# Tuning a nanobody against streptothricin hydrolase

A phenylalanine on a surface loop marks this site on streptothricin hydrolase, an enzyme from Actinomycetes. Acidic loop residues lie nearby, along with helices bearing arginines and glutamates. Every structure here is a computer model, and every binding outcome is a prediction drawn from those models, not a measurement.

Target sequence: MSAVLLLIDVQRNMLEGPEPVPEAAKVAPVIEDLLIRGRAEGARIVHVRNNGTDDDPDLPGTAGWKLVHPPREGEHVVDKRQPDAFAETELAELLPEPTTLIMAGMQSDFCVRATALAAVRRGHRVLLVKGAHATYDDPDEKIPAHAVATEVEQELTAAGVRIVAPAEVDYA

Starting nanobody: QVQLVESGGGLVQAGGSLRLSCAASGFTLSRAYAAWYRQAPGKEREWVAAINSGGSSTKYADSVKGRFTISRDNAKNTVYLQMNSLKPEDTAVYYCYVIGFREYWGQGTQVTVSA

The predicted pose of the binder on its target:
Amino acid sequence: MSAVLLLIDVQRNMLEGPEPVPEAAKVAPVIEDLLIRGRAEGARIVHVRNNGTDDDPDLPGTAGWKLVHPPREGEHVVDKRQPDAFAETELAELLPEPTTLIMAGMQSDFCVRATALAAVRRGHRVLLVKGAHATYDDPDEKIPAHAVATEVEQELTAAGVRIVAPAEVDYA
Amino acid sequence: QVQLVESGGGLVQAGGSLRLSCAASGFTLSRAYAAWYRQAPGKEREWVAAINSGGSSTKYADSVKGRFTISRDNAKNTVYLQMNSLKPEDTAVYYCYVIGFREYWGQGTQVTVSA
């Protein structure tokens, strides 16, 4: 079964601009390498793009909304408006049968978490790539972004998501 | 044992306000994704709002954005939904939804908005 690379909200507002995730410098190269390898190996690439409203940094048409990695011919873009990328989108129709999903993107504790759990409930085999997802600091609890991301990995493991190193990713 | 207890629902006139609370016990919300859903009679349950672990990010359904505010108080282990400028179409049972080690749903609280 061929794997799908599912990139969640890899948009300029998250990795660039005035308020990128604190780990942007570390996570951006890992995501880019996953994409380059996936393209070279003929993997299916799905770009999930969040669409904000009003003054959101991901308002359609703004710089922050744009995908960091523009899609190529044959790659699919799934536009969403809530954290779960399957909710009210065509993502389920693109994945009609149980599929191995290699997941990366932002935010670890928001859209990534919600989408990963939805994918597991739908019967997909979910691999979340360590070092390829990120979030913001928790200022109230004084928990740095990398620790938040690690806690999400522990929770998702308990829910049946497999956490894999980038080197363990196999698109074939 | 995890429990989610919603409160704050009731009957209110259009244009009014209500504040819903979802108090968690047996589980620490500061490490959880939280959301509110609602279900009107004869309709499917729909997503209303969501908030991440630390409260730094929130998202809203288009139908409530600008009128509703989701927030959390991790010291009180509680998630809130402040509902302003209520309309009759906001009438529904409102459910608290939390993801930690498992998915948990509250039992719901009725909100009725009269014309």

Numbering runs sequentially along each chain, not by an antibody scheme. At the start, the binder's Tyr33, Ala50, Asn52, Ser57 and Lys59 gather around that phenylalanine, the target's Phe110. Each variant is built on the running best, initially the starting nanobody, and compared with it.

## Ile99Val

Problem: What happens to binding in the Ile99Val variant?

Solution: It likely stays put, so the change is not kept. Either side chain at this CDR3 position rests against the target's helical Leu117, which suggests that the contact survives with one carbon fewer. Elsewhere, some hydrogen bonds form and others disappear.

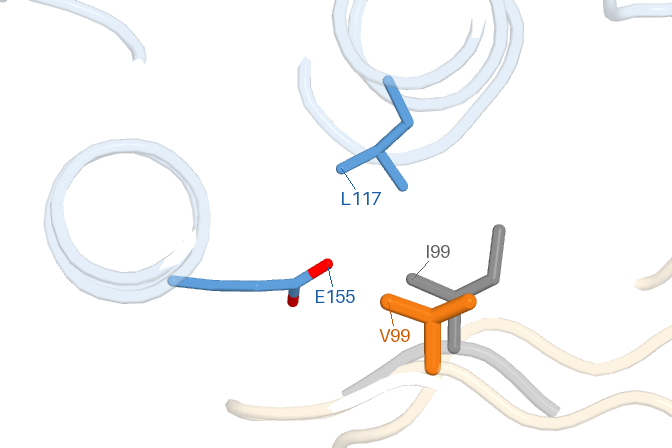
Ile99Val near the target's Leu117 and Glu155, with the old side chain gray, the new one orange and target residues blue. Here and below, any dashes link polar atoms that lie close in one sampled model; some don't hold up in repeat predictions, and the text doesn't count them.

## Tyr33Ser, Ala50Leu, Ser57Ala and Phe101Val

Problem: Does this set compromise binding relative to the running best?

Solution: Yes, severely in the prediction, which finds no reliable placement for the variant. Beforehand, the binder's Tyr33 spans the target's Pro83, Phe110, Arg113 and Ala114, while Ala50 fits against Pro83 and Phe110. Its Ser57 hydrogen-bonds to the target's Gln107, and Phe101 touches Ala158. Losing the tyrosine ring or crowding position 50 could disrupt the central packing, but no single change can be blamed.

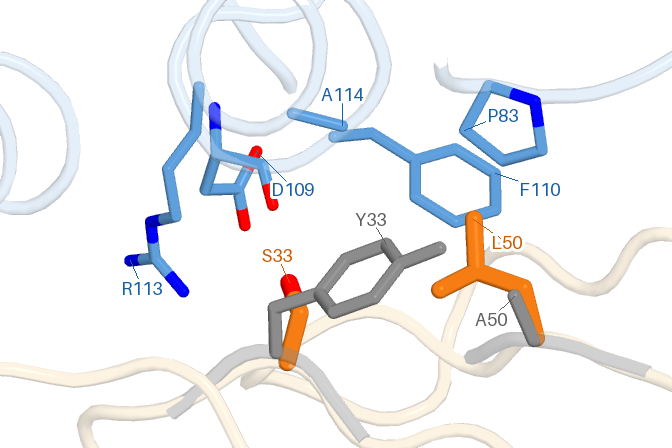
Tyr33Ser and Ala50Leu, laid onto the earlier design's pose, near the target's Pro83, Phe110 and Arg113.

## Gly54Ser

Problem: Should Gly54Ser be avoided?

Solution: Not necessarily; it is predicted to be neutral here. This CDR2 glycine only grazes the target's Asp109, Asp138 and Asp140. Serine settles against Asp138, and the binder's Asn74 gains a hydrogen bond to the target's Glu141, with no clear net benefit. The starting design remains the running best.

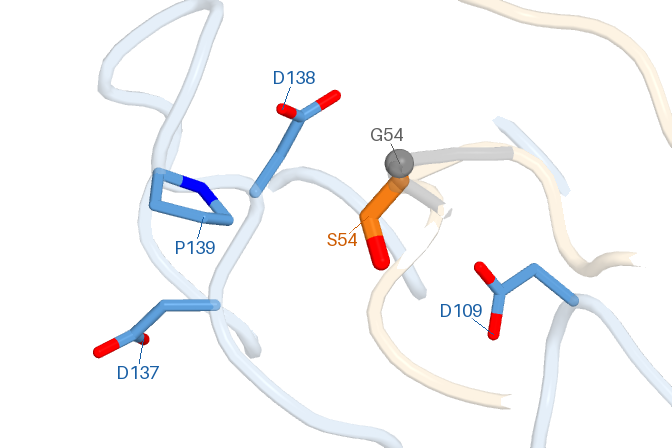
Gly54Ser beside the target's Asp109 and Asp138.

## Ser53Gly

Problem: What happens to binding in the Ser53Gly variant?

Solution: It likely goes up by a large margin, and this becomes the running best. The CDR2 serine hydrogen-bonds to the target's Asp109 and Arg113. Glycine gives up the side chain, keeps a backbone bond to Asp109 and adds a direct backbone-to-backbone bond with it. The binder's Asn52 and Gly54 also bond to Asp109, and its Asn74 to the target's Glu141. Glycine's small size and flexibility probably let the whole turn close around the aspartate.

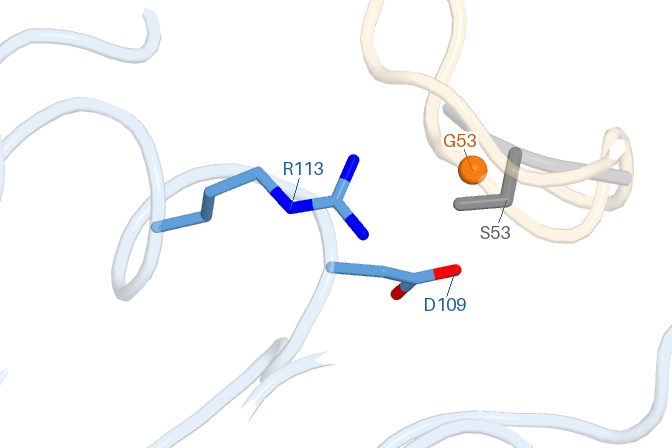
Ser53Gly with the target's Asp109 and Arg113.

## Ser56Arg

Problem: Does Ser56Arg compromise binding relative to the running best?

Solution: Yes, predicted binding falls sharply, and the change is dropped. The CDR2 serine merely skims the target's Gln107, Tyr136, Asp137 and Pro139. Arginine leans on Tyr136 but finds no salt bridge. Meanwhile the binder's Gly53 loses its bonds to the target's Asp109, and its Arg31 loses a salt bridge to Glu141. In this setting, the long side chain seems to unsettle the turn without gaining a charged partner.

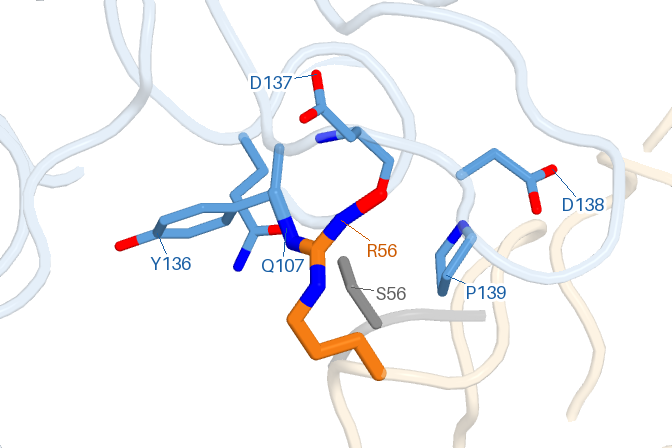
Ser56Arg near the target's Gln107, Tyr136, Asp137 and Pro139.

## Ile99Val with Gly53 in place

Problem: Should Ile99Val be avoided on this background?

Solution: No, it boosts predicted binding and is carried forward. Both residues lie against the target's Arg113 and Leu117 and make a backbone hydrogen bond to Arg113, so the contacts do not explain the gain. The same change is neutral in the starting design, so its value appears to depend on the surrounding sequence.

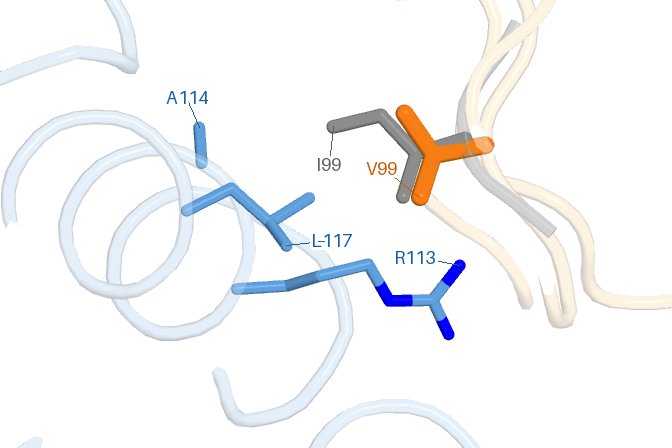
Ile99Val against the target's Arg113, Ala114 and Leu117.

## Ser30Arg

Problem: What happens to binding in the Ser30Arg variant?

Solution: It likely goes down, so serine stays. In CDR1, a hydrogen bond to the target's Glu141 gives way to packing and a salt bridge with it. However, the binder's neighboring Arg31 loses contact with the target's Ile143. The bulkier residue may disturb that neighbor, costing more than the new charge pair returns.

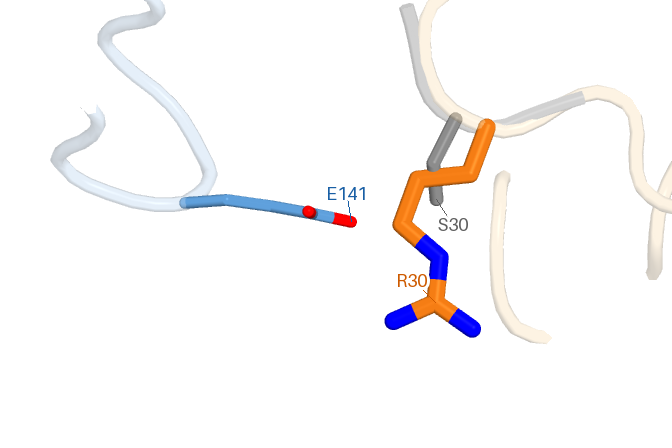
Ser30Arg facing the target's Glu141.

## Ile51Phe, Lys59His, Tyr97Gly and Gly100Ser

Problem: Does this combination compromise binding relative to the running best?

Solution: Yes, it is predicted to be far worse, with no dependable binding arrangement. Of the binder residues replaced, only Lys59 makes substantial contact, against the target's Pro83 and Phe110. Ile51, Tyr97 and Gly100 just brush the target's Phe110, Arg121 and Glu155, respectively. Lost packing or a disturbed nanobody fold could be responsible, but the effects cannot be separated.

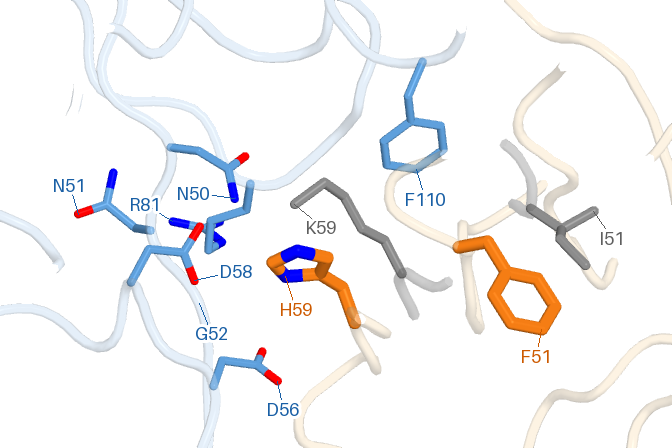
Lys59His and Ile51Phe near the target's Asp56, Asp58, Arg81 and Phe110.

## Gly54Ser with Gly53 and Val99 in place

Problem: Should Gly54Ser be avoided in this setting?

Solution: Yes, predicted binding drops steeply, and glycine stays. Serine preserves the backbone bond to the target's Asp109 and adds contact with Asp138, but the binder's Arg31 loses its salt bridge to Asp138. That loss may contribute, though the contacts do not fully account for so large a fall from a previously neutral change.

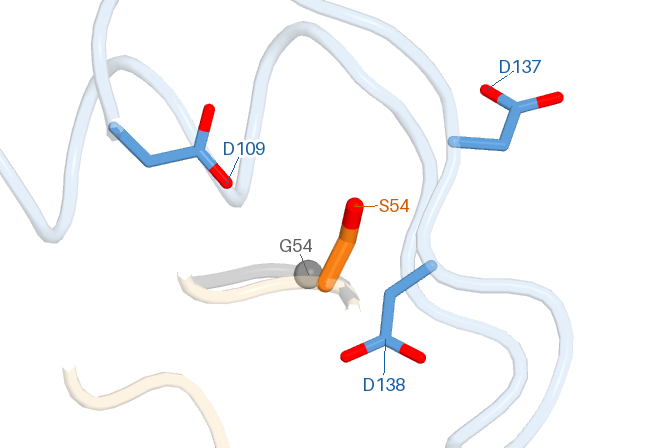
Gly54Ser among the target's Asp109, Asp137 and Asp138.

## Ser30Glu, Ala32Gln, Ile51Val and Glu103Asp

Problem: What happens to binding in the variant with these changes?

Solution: It likely goes far down, and the modeled position of the binder becomes uncertain. Glutamate at 30 would put a negative charge where serine bonds to the target's Glu141. Aspartate at 103, in CDR3, shortens a side chain that forms a salt bridge with the target's Arg121. The binder's Ala32 and Ile51 have only glancing contacts to lose. Repulsion and reduced reach are plausible causes, but neither is tested alone.

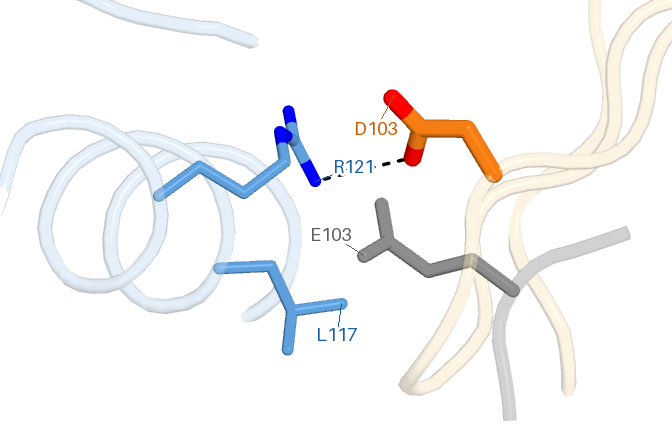
Glu103Asp near the target's Leu117 and Arg121.

## Ile51Gln, Gly54Ser, Ser56Arg and Gly100Arg

Problem: Does this group compromise binding relative to the running best?

Solution: No, it is a predicted improvement, and all four changes are carried forward. The binder's Arg56 now lies on the target's Pro139 and forms a salt bridge with Asp140. In CDR3, Arg100 pairs with the target's Glu151, where glycine offers almost nothing, and Phe101 gains a backbone bond to the target's Glu155. The binder's Gln51, like isoleucine, hardly reaches the target's Phe110.

There are costs. The binder's Ser54 trades a backbone bond to the target's Asp109 for contact with Asp138. Its Gly53 loses the backbone-to-backbone bond, its Arg31 loses the Asp138 bridge, and its Lys59 nears the target's like-charged Lys80. The new charge pairs may outweigh these, but credit belongs to the group, which includes two changes that are each strongly unfavorable alone on the preceding background.

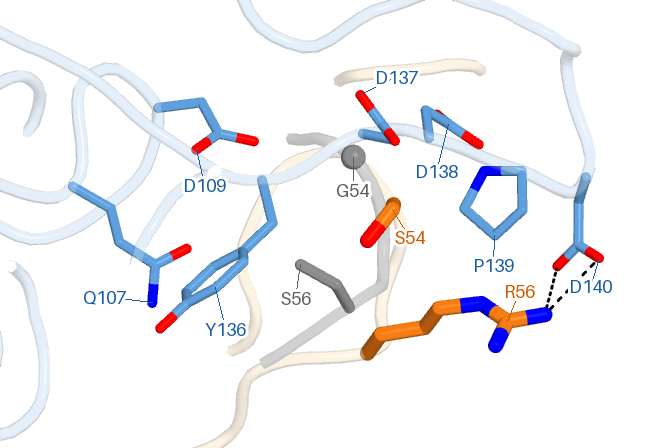
Gly54Ser and Ser56Arg beside the target's Asp109, Asp138, Pro139 and Asp140.

## Val99Ile

Problem: Should Val99Ile be avoided?

Solution: Not necessarily; the prediction is neutral, and valine is retained. Isoleucine keeps the contact with the target's Leu117 and also reaches Arg113, while the binder's Arg100 comes close to that same positive residue. Extra packing and repulsion may offset each other.

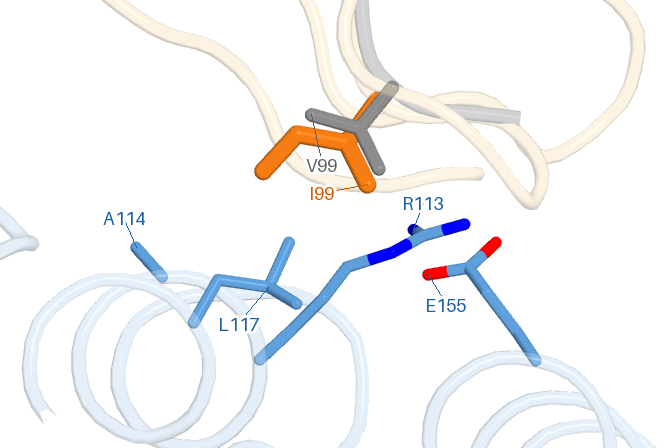
Val99Ile near the target's Arg113, Leu117 and Glu155.

## Ser30Ala

Problem: What happens to binding in the Ser30Ala variant?

Solution: It likely holds steady, leaving the running best unchanged. Alanine touches the target's Glu141 but cannot make serine's side-chain hydrogen bond. Taken with the arginine result, this suggests that small size matters more here than the bond does.

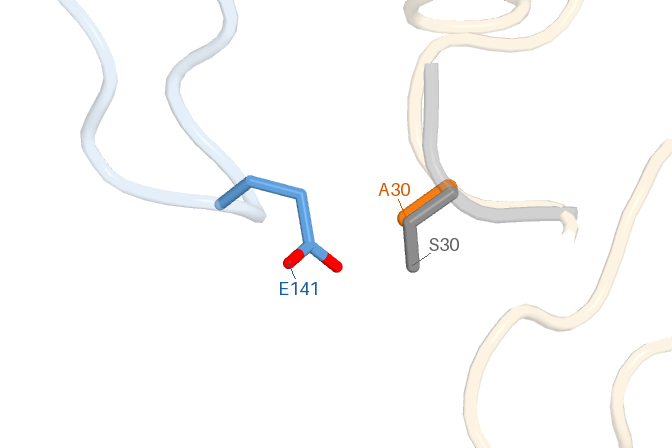
Ser30Ala next to the target's Glu141.

## Arg31His

Problem: Does Arg31His compromise binding relative to the running best?

Solution: Yes, modeled binding weakens, so arginine stays. This CDR1 arginine forms salt bridges with the target's Glu141 and Glu151. Histidine keeps the backbone bond to the target's Arg113, touches Ile143 and hydrogen-bonds to Glu151, but the bridges are gone. Shorter and mostly uncharged, it probably serves these acids less well.

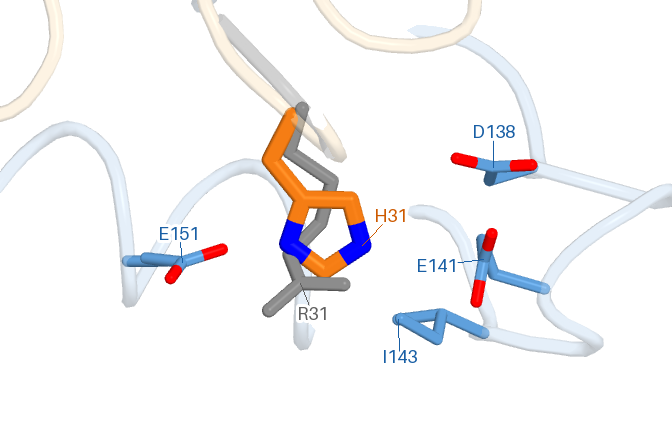
Arg31His among the target's Glu141, Ile143 and Glu151.

## Arg56Glu

Problem: Should Arg56Glu be avoided?

Solution: Yes, predicted binding drops a long way. Contact with the target's Pro139 remains, but the salt bridge to Asp140 becomes a close approach of negative charges. Repulsion is the likely cause. Arginine is kept, though its earlier solo result suggests that it suits this position only when it can reach Asp140.

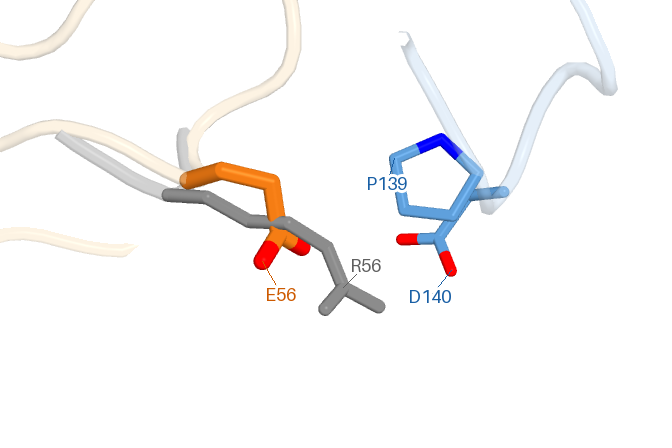
Arg56Glu beside the target's Pro139 and Asp140.

## Asn52Lys, Ser57Thr, Val99Ala and Phe101Leu

Problem: What happens to binding when these changes are combined?

Solution: It likely goes down heavily, and none is kept. Replacing asparagine, the binder's Lys52 still bonds to the target's Gln107, and adds a bond to Thr135 and a salt bridge with Asp109. But Thr57 loses serine's bond to Gln107, and Ala99 no longer packs against the target's Leu117. Leu101 gives up contact with the target's Gln154 and the backbone bond to Glu155. The binder's Arg31 and Tyr33 also shed helix contacts. These scattered losses probably outweigh the new bridge, although no change is isolated.

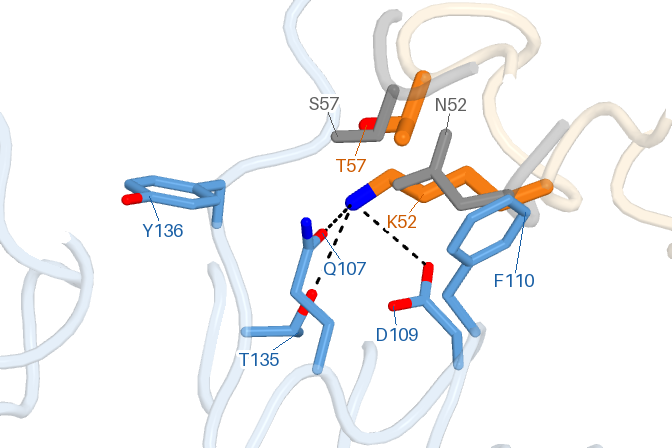
Asn52Lys and Ser57Thr near the target's Gln107, Asp109, Phe110 and Thr135.

## The overall best design

The best design carries Ile51Gln, Ser53Gly, Gly54Ser, Ser56Arg, Ile99Val and Gly100Arg. It is predicted to bind far better than the start, and its interface is modeled with confidence.

Final sequence: QVQLVESGGGLVQAGGSLRLSCAASGFTLSRAYAAWYRQAPGKEREWVAAQNGSGRSTKYADSVKGRFTISRDNAKNTVYLQMNSLKPEDTAVYYCYVVRFREYWGQGTQVTVSA

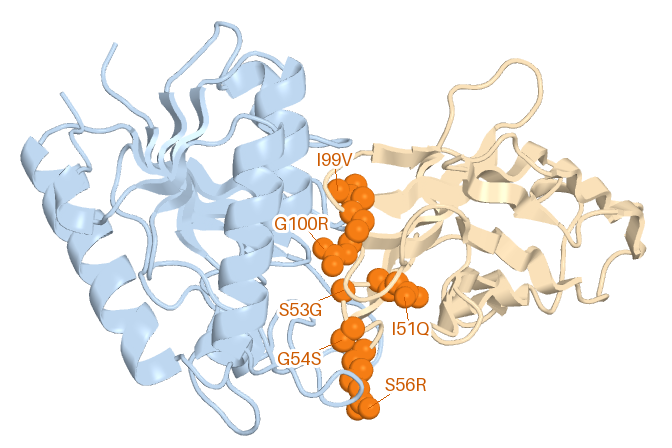
The final complex, with the target pale blue, the binder pale orange and side chains that differ from the start as orange spheres.

## What this target wants from a binder

The predictions favor keeping the packing around the target's Pro83 and Phe110, supplied by the binder's Tyr33, Trp47, Ala50 and Lys59, although none of these is tested alone. At the target's Asp109 and Gln107, they favor a compact CDR2 turn with glycine at 53, flanked by the hydrogen-bonding Asn52 and Ser57.

Around this center, the favored design matches charges. The binder's Arg31 meets the target's Glu141 and Glu151, Arg56 meets Asp140, and Arg100 meets Glu151. The binder's Lys65 pairs with the target's Asp56, and its Glu103 with Arg121. Position 99 suits valine or isoleucine against the target's Leu117, and position 30 suits a small residue.

The predictions argue against arginine at 30, histidine at 31 and glutamate at 56. They also caution against adding Ser54 or Arg56 singly to the glycine-rich turn, since these are favored only in the company of Gln51 and Arg100.